Side-chain changes in a minibinder against S-crystallin 3

The site on S-crystallin 3 from the octopus Enteroctopus dofleini posed a problem of mixed chemistry. Aromatic and sulfur-containing side chains lay among arginines and acidic residues, so a partner had to cover nonpolar surface while accommodating charges of both signs. All structures and binding outcomes described here were computed, and none was measured.

Target sequence: MPSYTLHYFNHRGRAEICRMLFAAAGVQYNDRRIESSEWNGMRNQMPCNMMPMLELDNRTQIPQSMAMARYLAREFGYHGKSNMEMARVDFISDCFYDIMDDYMRMYQDGNCRMMFQRSRDMNSSSESRMRFQETCRRILPFMERTLDMHSGGSKFFMGDQMTMADMMCYCALENPLMEESSMLSSYPKLMSLRNRVMSHPKMCNYLKKRCRTDF

Starting binder, 78 residues: GDDEDDERELRRQLIFLSILPEKFGISSKTVERLKAIVRRLHKSDDADEKIDRFFDKLEEYLKSKDPGKEVKKLFKEF

Structure prediction before any mutation:
């Protein structure tokens, strides 16, 4: 088994899916949480000058969080056994990634005036927040229906076995739910799924003990 | 409710402050002190006014030549 190093900031963010995959598999890895002063010296050594990055045997570098997650999910048995199963895990995971990406861009691309103006214009909202809300309105009903069709909504997206798709549902919605706890009030099966991930024997200890971060 | 709105606002502010290391190179130690200030301001009298002033000054300091140094002025101003 290769050695693994995960490079990212001290955030859940785009790397948390990989951390959840490592935890579910019980696989040891070096969880590098990069400080900003350190990042400036490392940036040019990273593929695409970006984080997160997964490094194998201190040599092979895989950028792009969803590529990293798929690599780990295949190695650890959290992706699927057939081409069709892998495609289903992928489209579900990518739907939740779209929500997470829109959410993160609201903060990464925003500024203080846009985010925290006290004398808010009641008829205005940021373009990025509107895009995030529209993405949620499109994807959440589709994901609720997708979960319902496969197991009546009482199991995981692919049935009896937890996969990367279920882990993405958990981590992609975590920050939005902390910000707006009623977000899933119309999607009770998705909320129940997130509880099943949180309580899963392969996941629950990690989620209880992990570093607490705001992002 | 009002408590829910205040909690949501604080959450958004803490998330924004968490991005400062990535976006502006500000140390995580500095960010944790900024978060502590914001939490305290939410509990203070005249919270809304103080929080508005805090983020107005933060925006000014983030536009400076050395944001990491300038944002530390907030430690004494608040």
């Amino acid at each position: 088994m290769p050695s693994y190093t995960l490079h990212y900031f001290n955030h859940r963010g785009r790397a948390e899916i990989c951390r959840m995959l490592f935890a579910a598999a019980g696989v040891q890895y070096n969880d590098r949480r990069i400080e900003s002063s350190e990042w400036n010296g490392m940036r040019n050594q990273m593929p695409c000058n970006m984080m997160p990055m997964l490094e194998l045997d201190n040599r092979t570098q895989i950028p792009q969080s969803m590529a990293m997650a798929r690599y780990l999910a295949r190695e650890f048995g959290y992706h699927g056994k057939s081409n069709m199963e892998m495609a289903r895990v992928d489209f579900i995971s990518d739907c939740f990634y779209d929500i997470m990406d829109d959410y993160m861009r609201m903060y990464q691309d925003g500024n203080c005036r846009m985010m925290f103006q006290r004398s808010r214009d009641m008829n205005s909202s940021s373009e990025s927040r509107m895009r995030f809300q529209e993405t949620c309105r499109r994807i959440l009903p589709f994901m609720e229906r997708t979960l319902d069709m496969h197991s009546g909504g009482s199991k995981f997206f692919m049935g009896d076995q937890m996969t990367m798709a279920d882990m993405m549902c958990y981590c992609a919605l975590e920050n939005p739910l902390m910000e707006e706890s009623s977000m899933l009030s119309s999607y009770p099966k998705l909320m129940s799924l997130r509880n099943r991930v949180m309580s899963h024997p392969k996941m629950c200890n990690y989620l209880k003990k992990r570093c607490r971060t705001d992002f | 409710g009002d408590d829910e709105d205040d909690e949501r606002e604080l959450r958004r502010q803490l998330i924004f402050l968490s991005i400062l290391p990535e976006k502006f190179g500000i140390s995580s130690k500095t960010v944790e002190r900024l978060k502590a200030i914001v939490r305290r301001l939410h509990k203070s009298d005249d919270a809304d006014e103080k929080i508005d002033r805090f983020f107005d000054k933060l925006e000014e300091y983030l536009k400076s030549k050395d944001p990491g140094k300038e944002v530390k002025k907030l430690f004494k101003e608040f």

In the starting model, binder helix 1 ran past target Tyr107, Phe116, Glu179 and Phe215. The following loop and helix 2 reached target Glu35, Ser36 and Asp214, while helix 3 met target Cys112, Arg113 and Phe116. A script chose the mutations, and each design was made from the best one so far, called the parent.

The E4N and R8K variant, modelled in complex with the target, seemed no different as a binder. In helix 1, binder Lys8 kept the arginine's contact with target Glu179 and its salt bridge to Glu180, suggesting that either cation served. Binder position 4 had no lasting contact before or after. The parent was retained.

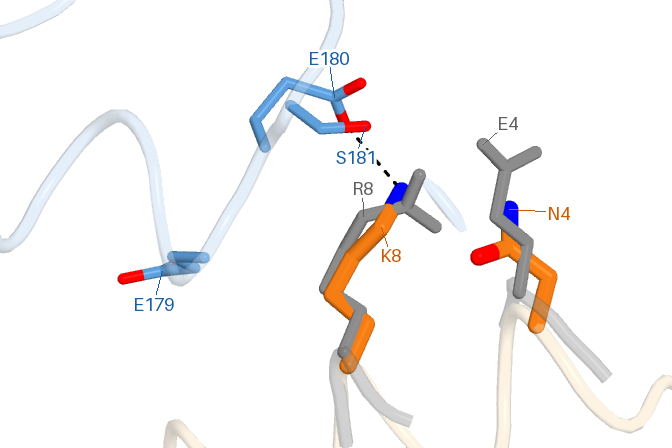
R8K and E4N are shown with target Glu179, Glu180 and Ser181, with old side chains in gray, new ones in orange and target residues in blue. Only one of the repeated predictions is pictured each time, with dashes for its possible hydrogen bonds; the text goes by what most predictions agree on, which may be fewer bonds.

After S27E, the predicted interface was plausibly a little more stable. This binder loop residue only grazed target Glu35 and Ser36, whether serine or glutamate, so the contacts did not explain the gain. The mutation was carried forward.

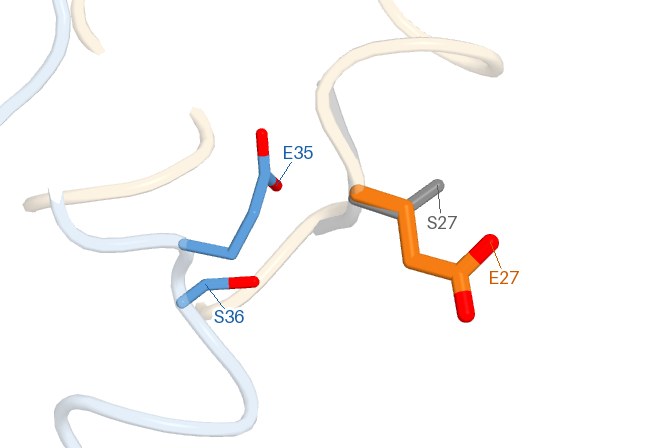
S27E is shown with target Glu35 and Ser36.

Versus the parent, the G25T and E59W design was predicted to bind far worse. The binder adopted a different pose, and its loop residue 25 lost a backbone hydrogen bond to target Ser36. In helix 3, Glu59 had touched target Cys112 and paired with Arg113, whereas the tryptophan lay against target Arg145 and Thr146. Either a stiffer loop or the bulky indole could have displaced the binder. Both mutations were discarded.

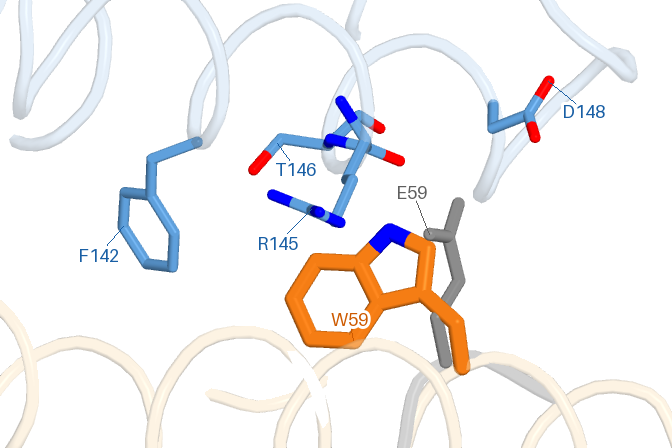
E59W is shown with target Phe142, Arg145, Thr146 and Asp148, with the old binder laid onto the new pose.

For this binder, I26S was predicted to hinder binding. The loop kept its backbone hydrogen bond to target Ser36, but binder Arg8 and Leu14 lost their packing against target Glu179 and Asp214, respectively. The isoleucine may have supported the binder's own shape, and it was retained.

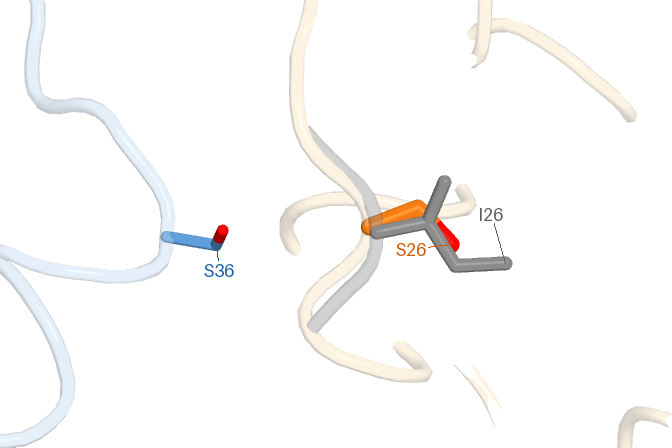
I26S is shown with target Ser36.

When R12K, S18N and R39Y were introduced into the parent, computed binding was greatly weakened. In helix 1, Arg12 had rested against target Tyr107 and Arg129 and formed a salt bridge with Glu179, while the backbone of binder Ser18 had bonded to target His11. Arg39 in helix 2 had only brushed target Asp214. The variant could not be placed reliably on the target, so its contacts were unknown and no single mutation could be blamed. None was kept.

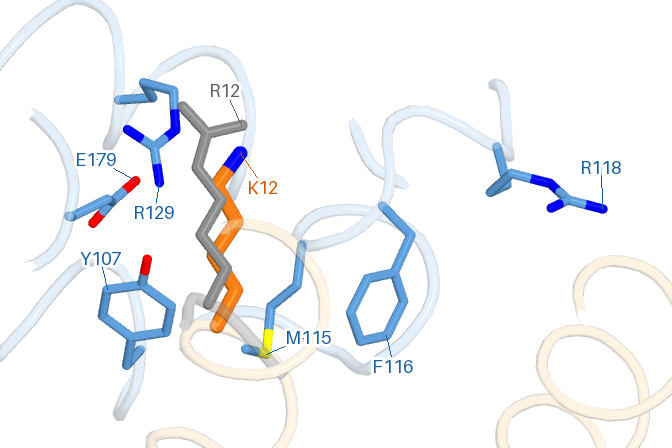
R12K is shown with target Tyr107, Phe116, Arg129 and Glu179.

Modelled with the target, the E7R and R11I variant was seemingly a stronger binder. In helix 1, Glu7 had lacked a steady partner, whereas Arg7 hydrogen-bonded to the backbone of target Met178 and Glu179. Binder Ile11 preserved the packing on those residues but gave up a salt bridge to target Asp214, which paired with binder Arg39 instead. A cation probably suited this acidic stretch, although the two mutations were not separated. This design became the parent.

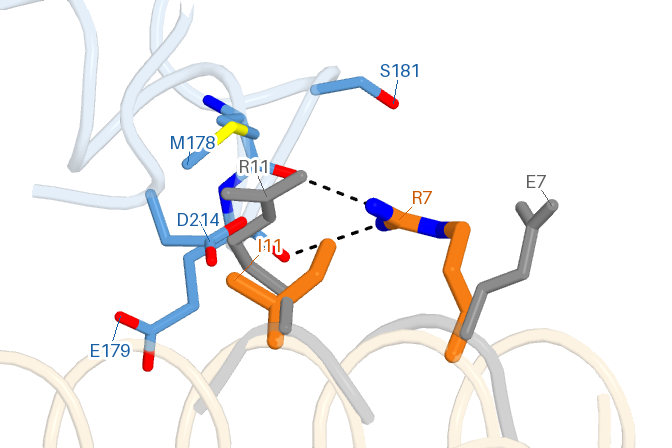
R11I and E7R are shown with target Met178, Glu179, Ser181 and Asp214.

The modelled interface after D6A and E60D was plausibly as stable as before. Neither position 6 in helix 1 nor position 60 in helix 3 engaged the target consistently in either form. The parent stayed unchanged.

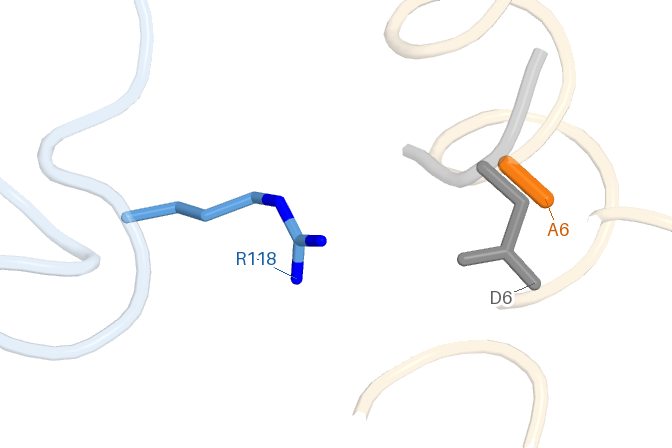
D6A is shown with target Arg118.

Compared with the parent, the D5E, I15N and E59S design was predicted to bind slightly better. In helix 1, Asn15 stayed against target Tyr107 and Phe215, as the isoleucine had, and added a hydrogen bond to Tyr103. Binder Ser59 maintained contact with target Cys112, and binder position 5 remained unengaged. An amide meeting the tyrosine hydroxyl was a reasonable explanation, though it was not tested alone. All three mutations were carried forward.

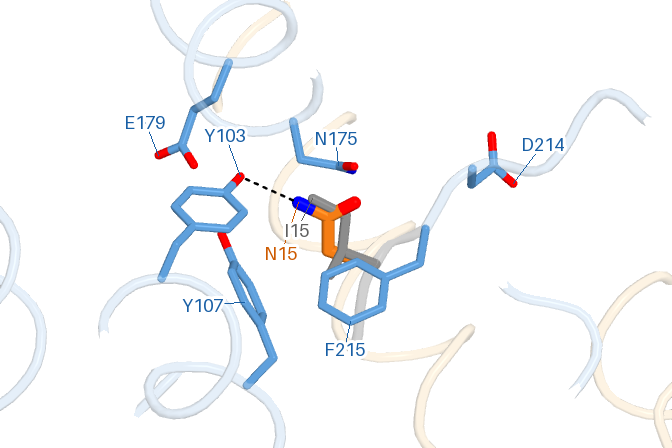
I15N is shown with target Tyr103, Tyr107 and Phe215.

In this binder, R7D, Q13M and E22D together were expected to hinder binding severely. All lay in helix 1. Asp7 lost the arginine's hydrogen bonds to the backbone of target Met178 and Glu179. Binder Asp22 still touched target Phe9 but no longer bonded to Gln108, perhaps because it was shorter than glutamate. Binder Met13 gained contact with target Phe116, while binder Ile19 came away from target Tyr107 and Phe215. The decline could not be assigned to one mutation, and the set was dropped.

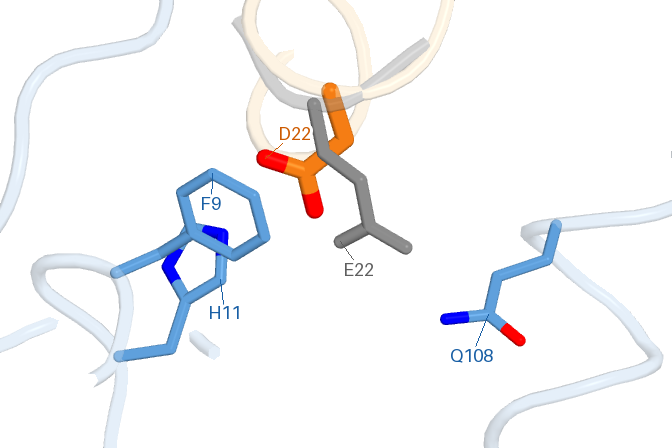
E22D is shown with target Phe9, His11 and Gln108.

When K35H and D56L were made in the parent, predicted binding was much weaker. In helix 2, the salt bridge from Lys35 to target Asp214 gave way to a hydrogen bond from histidine, which is usually neutral. In helix 3, Asp56 had paired with target Arg113, which the leucine scarcely reached. The binder also lost backbone hydrogen bonds to target His11 and Ser36. Removing both charge pairs probably contributed, and neither mutation was kept.

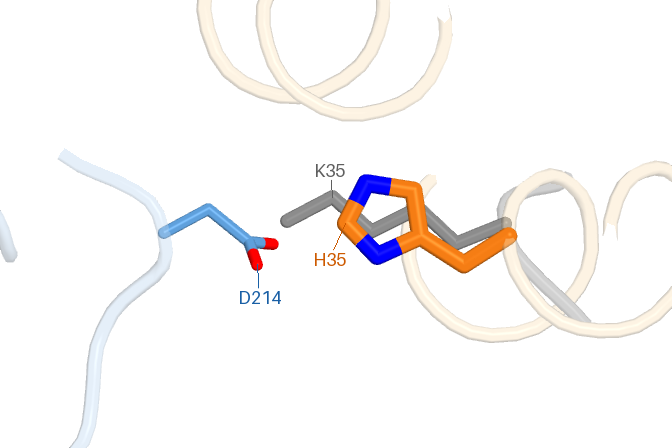
K35H is shown with target Asp214.

The K63E variant appeared in the model to be a slightly stronger binder. Lys63 in helix 3 had placed a positive charge beside target Arg113, and the glutamate formed a salt bridge there instead. Binder Ser59 also settled against that arginine. Turning repulsion into attraction was the likely source of the gain, and this design became the parent.

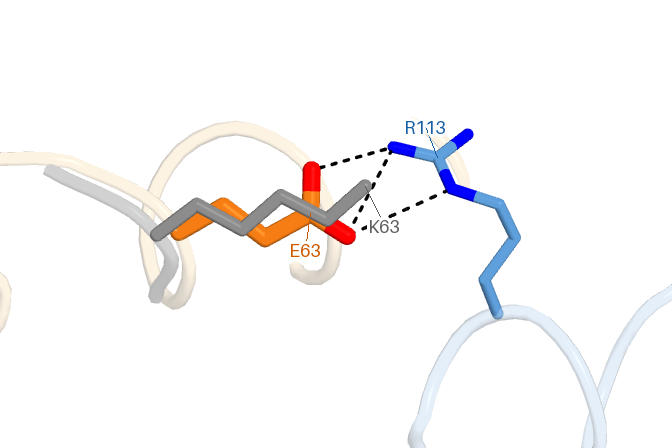
K63E is shown with target Arg113.

Following S28N, the computed interface was about as stable as before. At the start of helix 2, the asparagine reproduced the serine's hydrogen bonds to target Glu35 and added some packing, while binder Ser18 lost its bond to target His11. Either small polar side chain seemed adequate, and the serine remained.

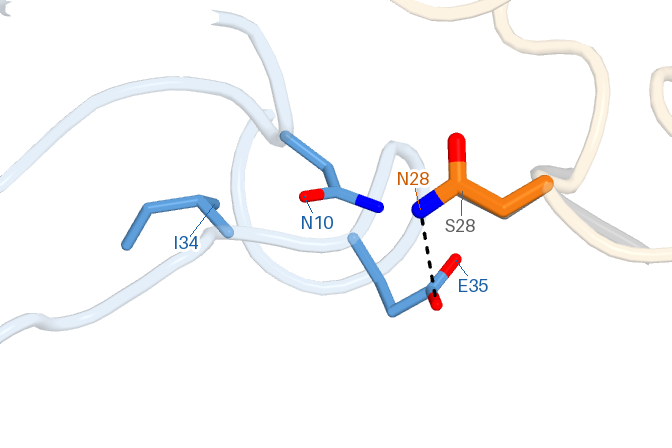
S28N is shown with target Asn10, Ile34 and Glu35.

Versus the parent, the I19F and E60D design was predicted to bind slightly better. In helix 1, Ile19 had touched target Tyr107 and Phe215, and the larger phenylalanine also reached target His11, Met104 and Gln108, although binder Ser18 lost its contacts with target His11 and Phe215. Binder Asp60 formed a salt bridge with target Arg113, which the glutamate had only skimmed. E60D had made no evident difference alongside D6A, which pointed toward the aromatic ring, but the new charge pair could also have contributed. Both mutations were kept.

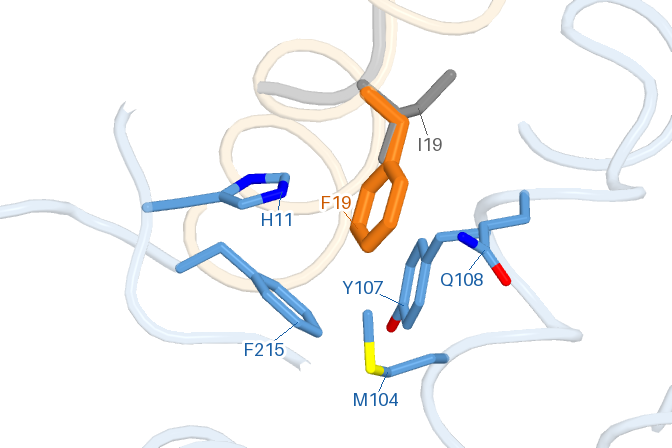
I19F is shown with target His11, Met104, Tyr107, Gln108 and Phe215.

For this parent, R8K alone was predicted to be neutral for binding. The lysine in helix 1 preserved the salt bridge to target Glu180, again suggesting that the two cations were interchangeable here. The arginine was retained.

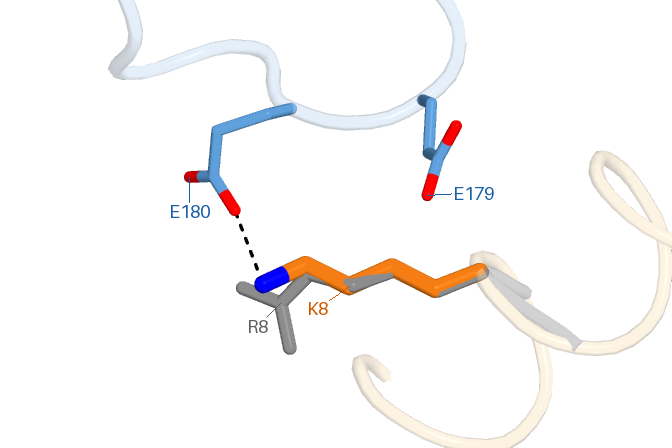
R8K is shown with target Glu179 and Glu180.

The best design overall carried D5E, E7R, R11I, I15N, I19F, S27E, E59S, E60D and K63E. It was predicted to bind far better than the starting binder, and its interface was modelled with confidence.

Final binder: GDDEEDRRELIRQLNFLSFLPEKFGIESKTVERLKAIVRRLHKSDDADEKIDRFFDKLSDYLESKDPGKEVKKLFKEF

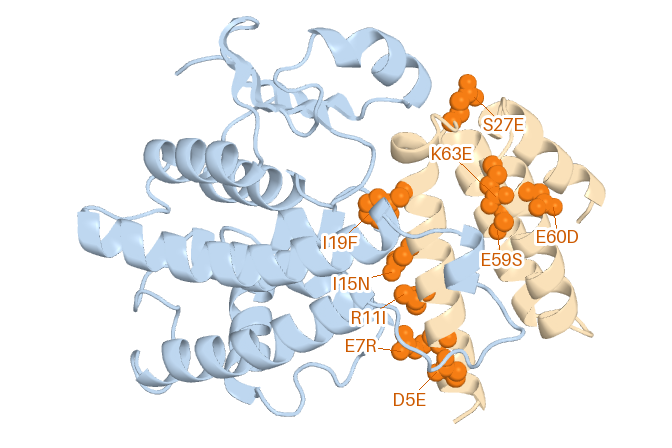
The whole final complex is shown with the target in pale blue, the binder in pale orange and the side chains that differ from the start as orange spheres.

Taken together, the predictions favored a helix 1 that combined nonpolar packing with well-placed hydrogen bonds. Binder Ile11 lay on target Met178, binder Phe16 on target Cys112, Met115 and Phe116, and binder Phe19 on the surface around target Tyr107 and Phe215. The polar complement included an arginine at binder position 7 for the target backbone, an amide at 15 for target Tyr103 and a glutamate at 22 for target Gln108. These preferences were inferred from grouped mutations or, for Phe16, from contacts alone.

Around that core, the predictions favored matched charges: cations at binder positions 8 and 12 for target Glu180 and Glu179, cations at 35 and 39 for target Asp214, and acids at 56, 60 and 63 for target Arg113. They disfavored a lysine at binder position 63 and a serine in place of binder Ile26. Most of all, they disfavored combinations that removed salt bridges or hydrogen bonds, altered binder positions 12, 18 and 39 together, or replaced the loop's Gly25 while adding bulk at position 59.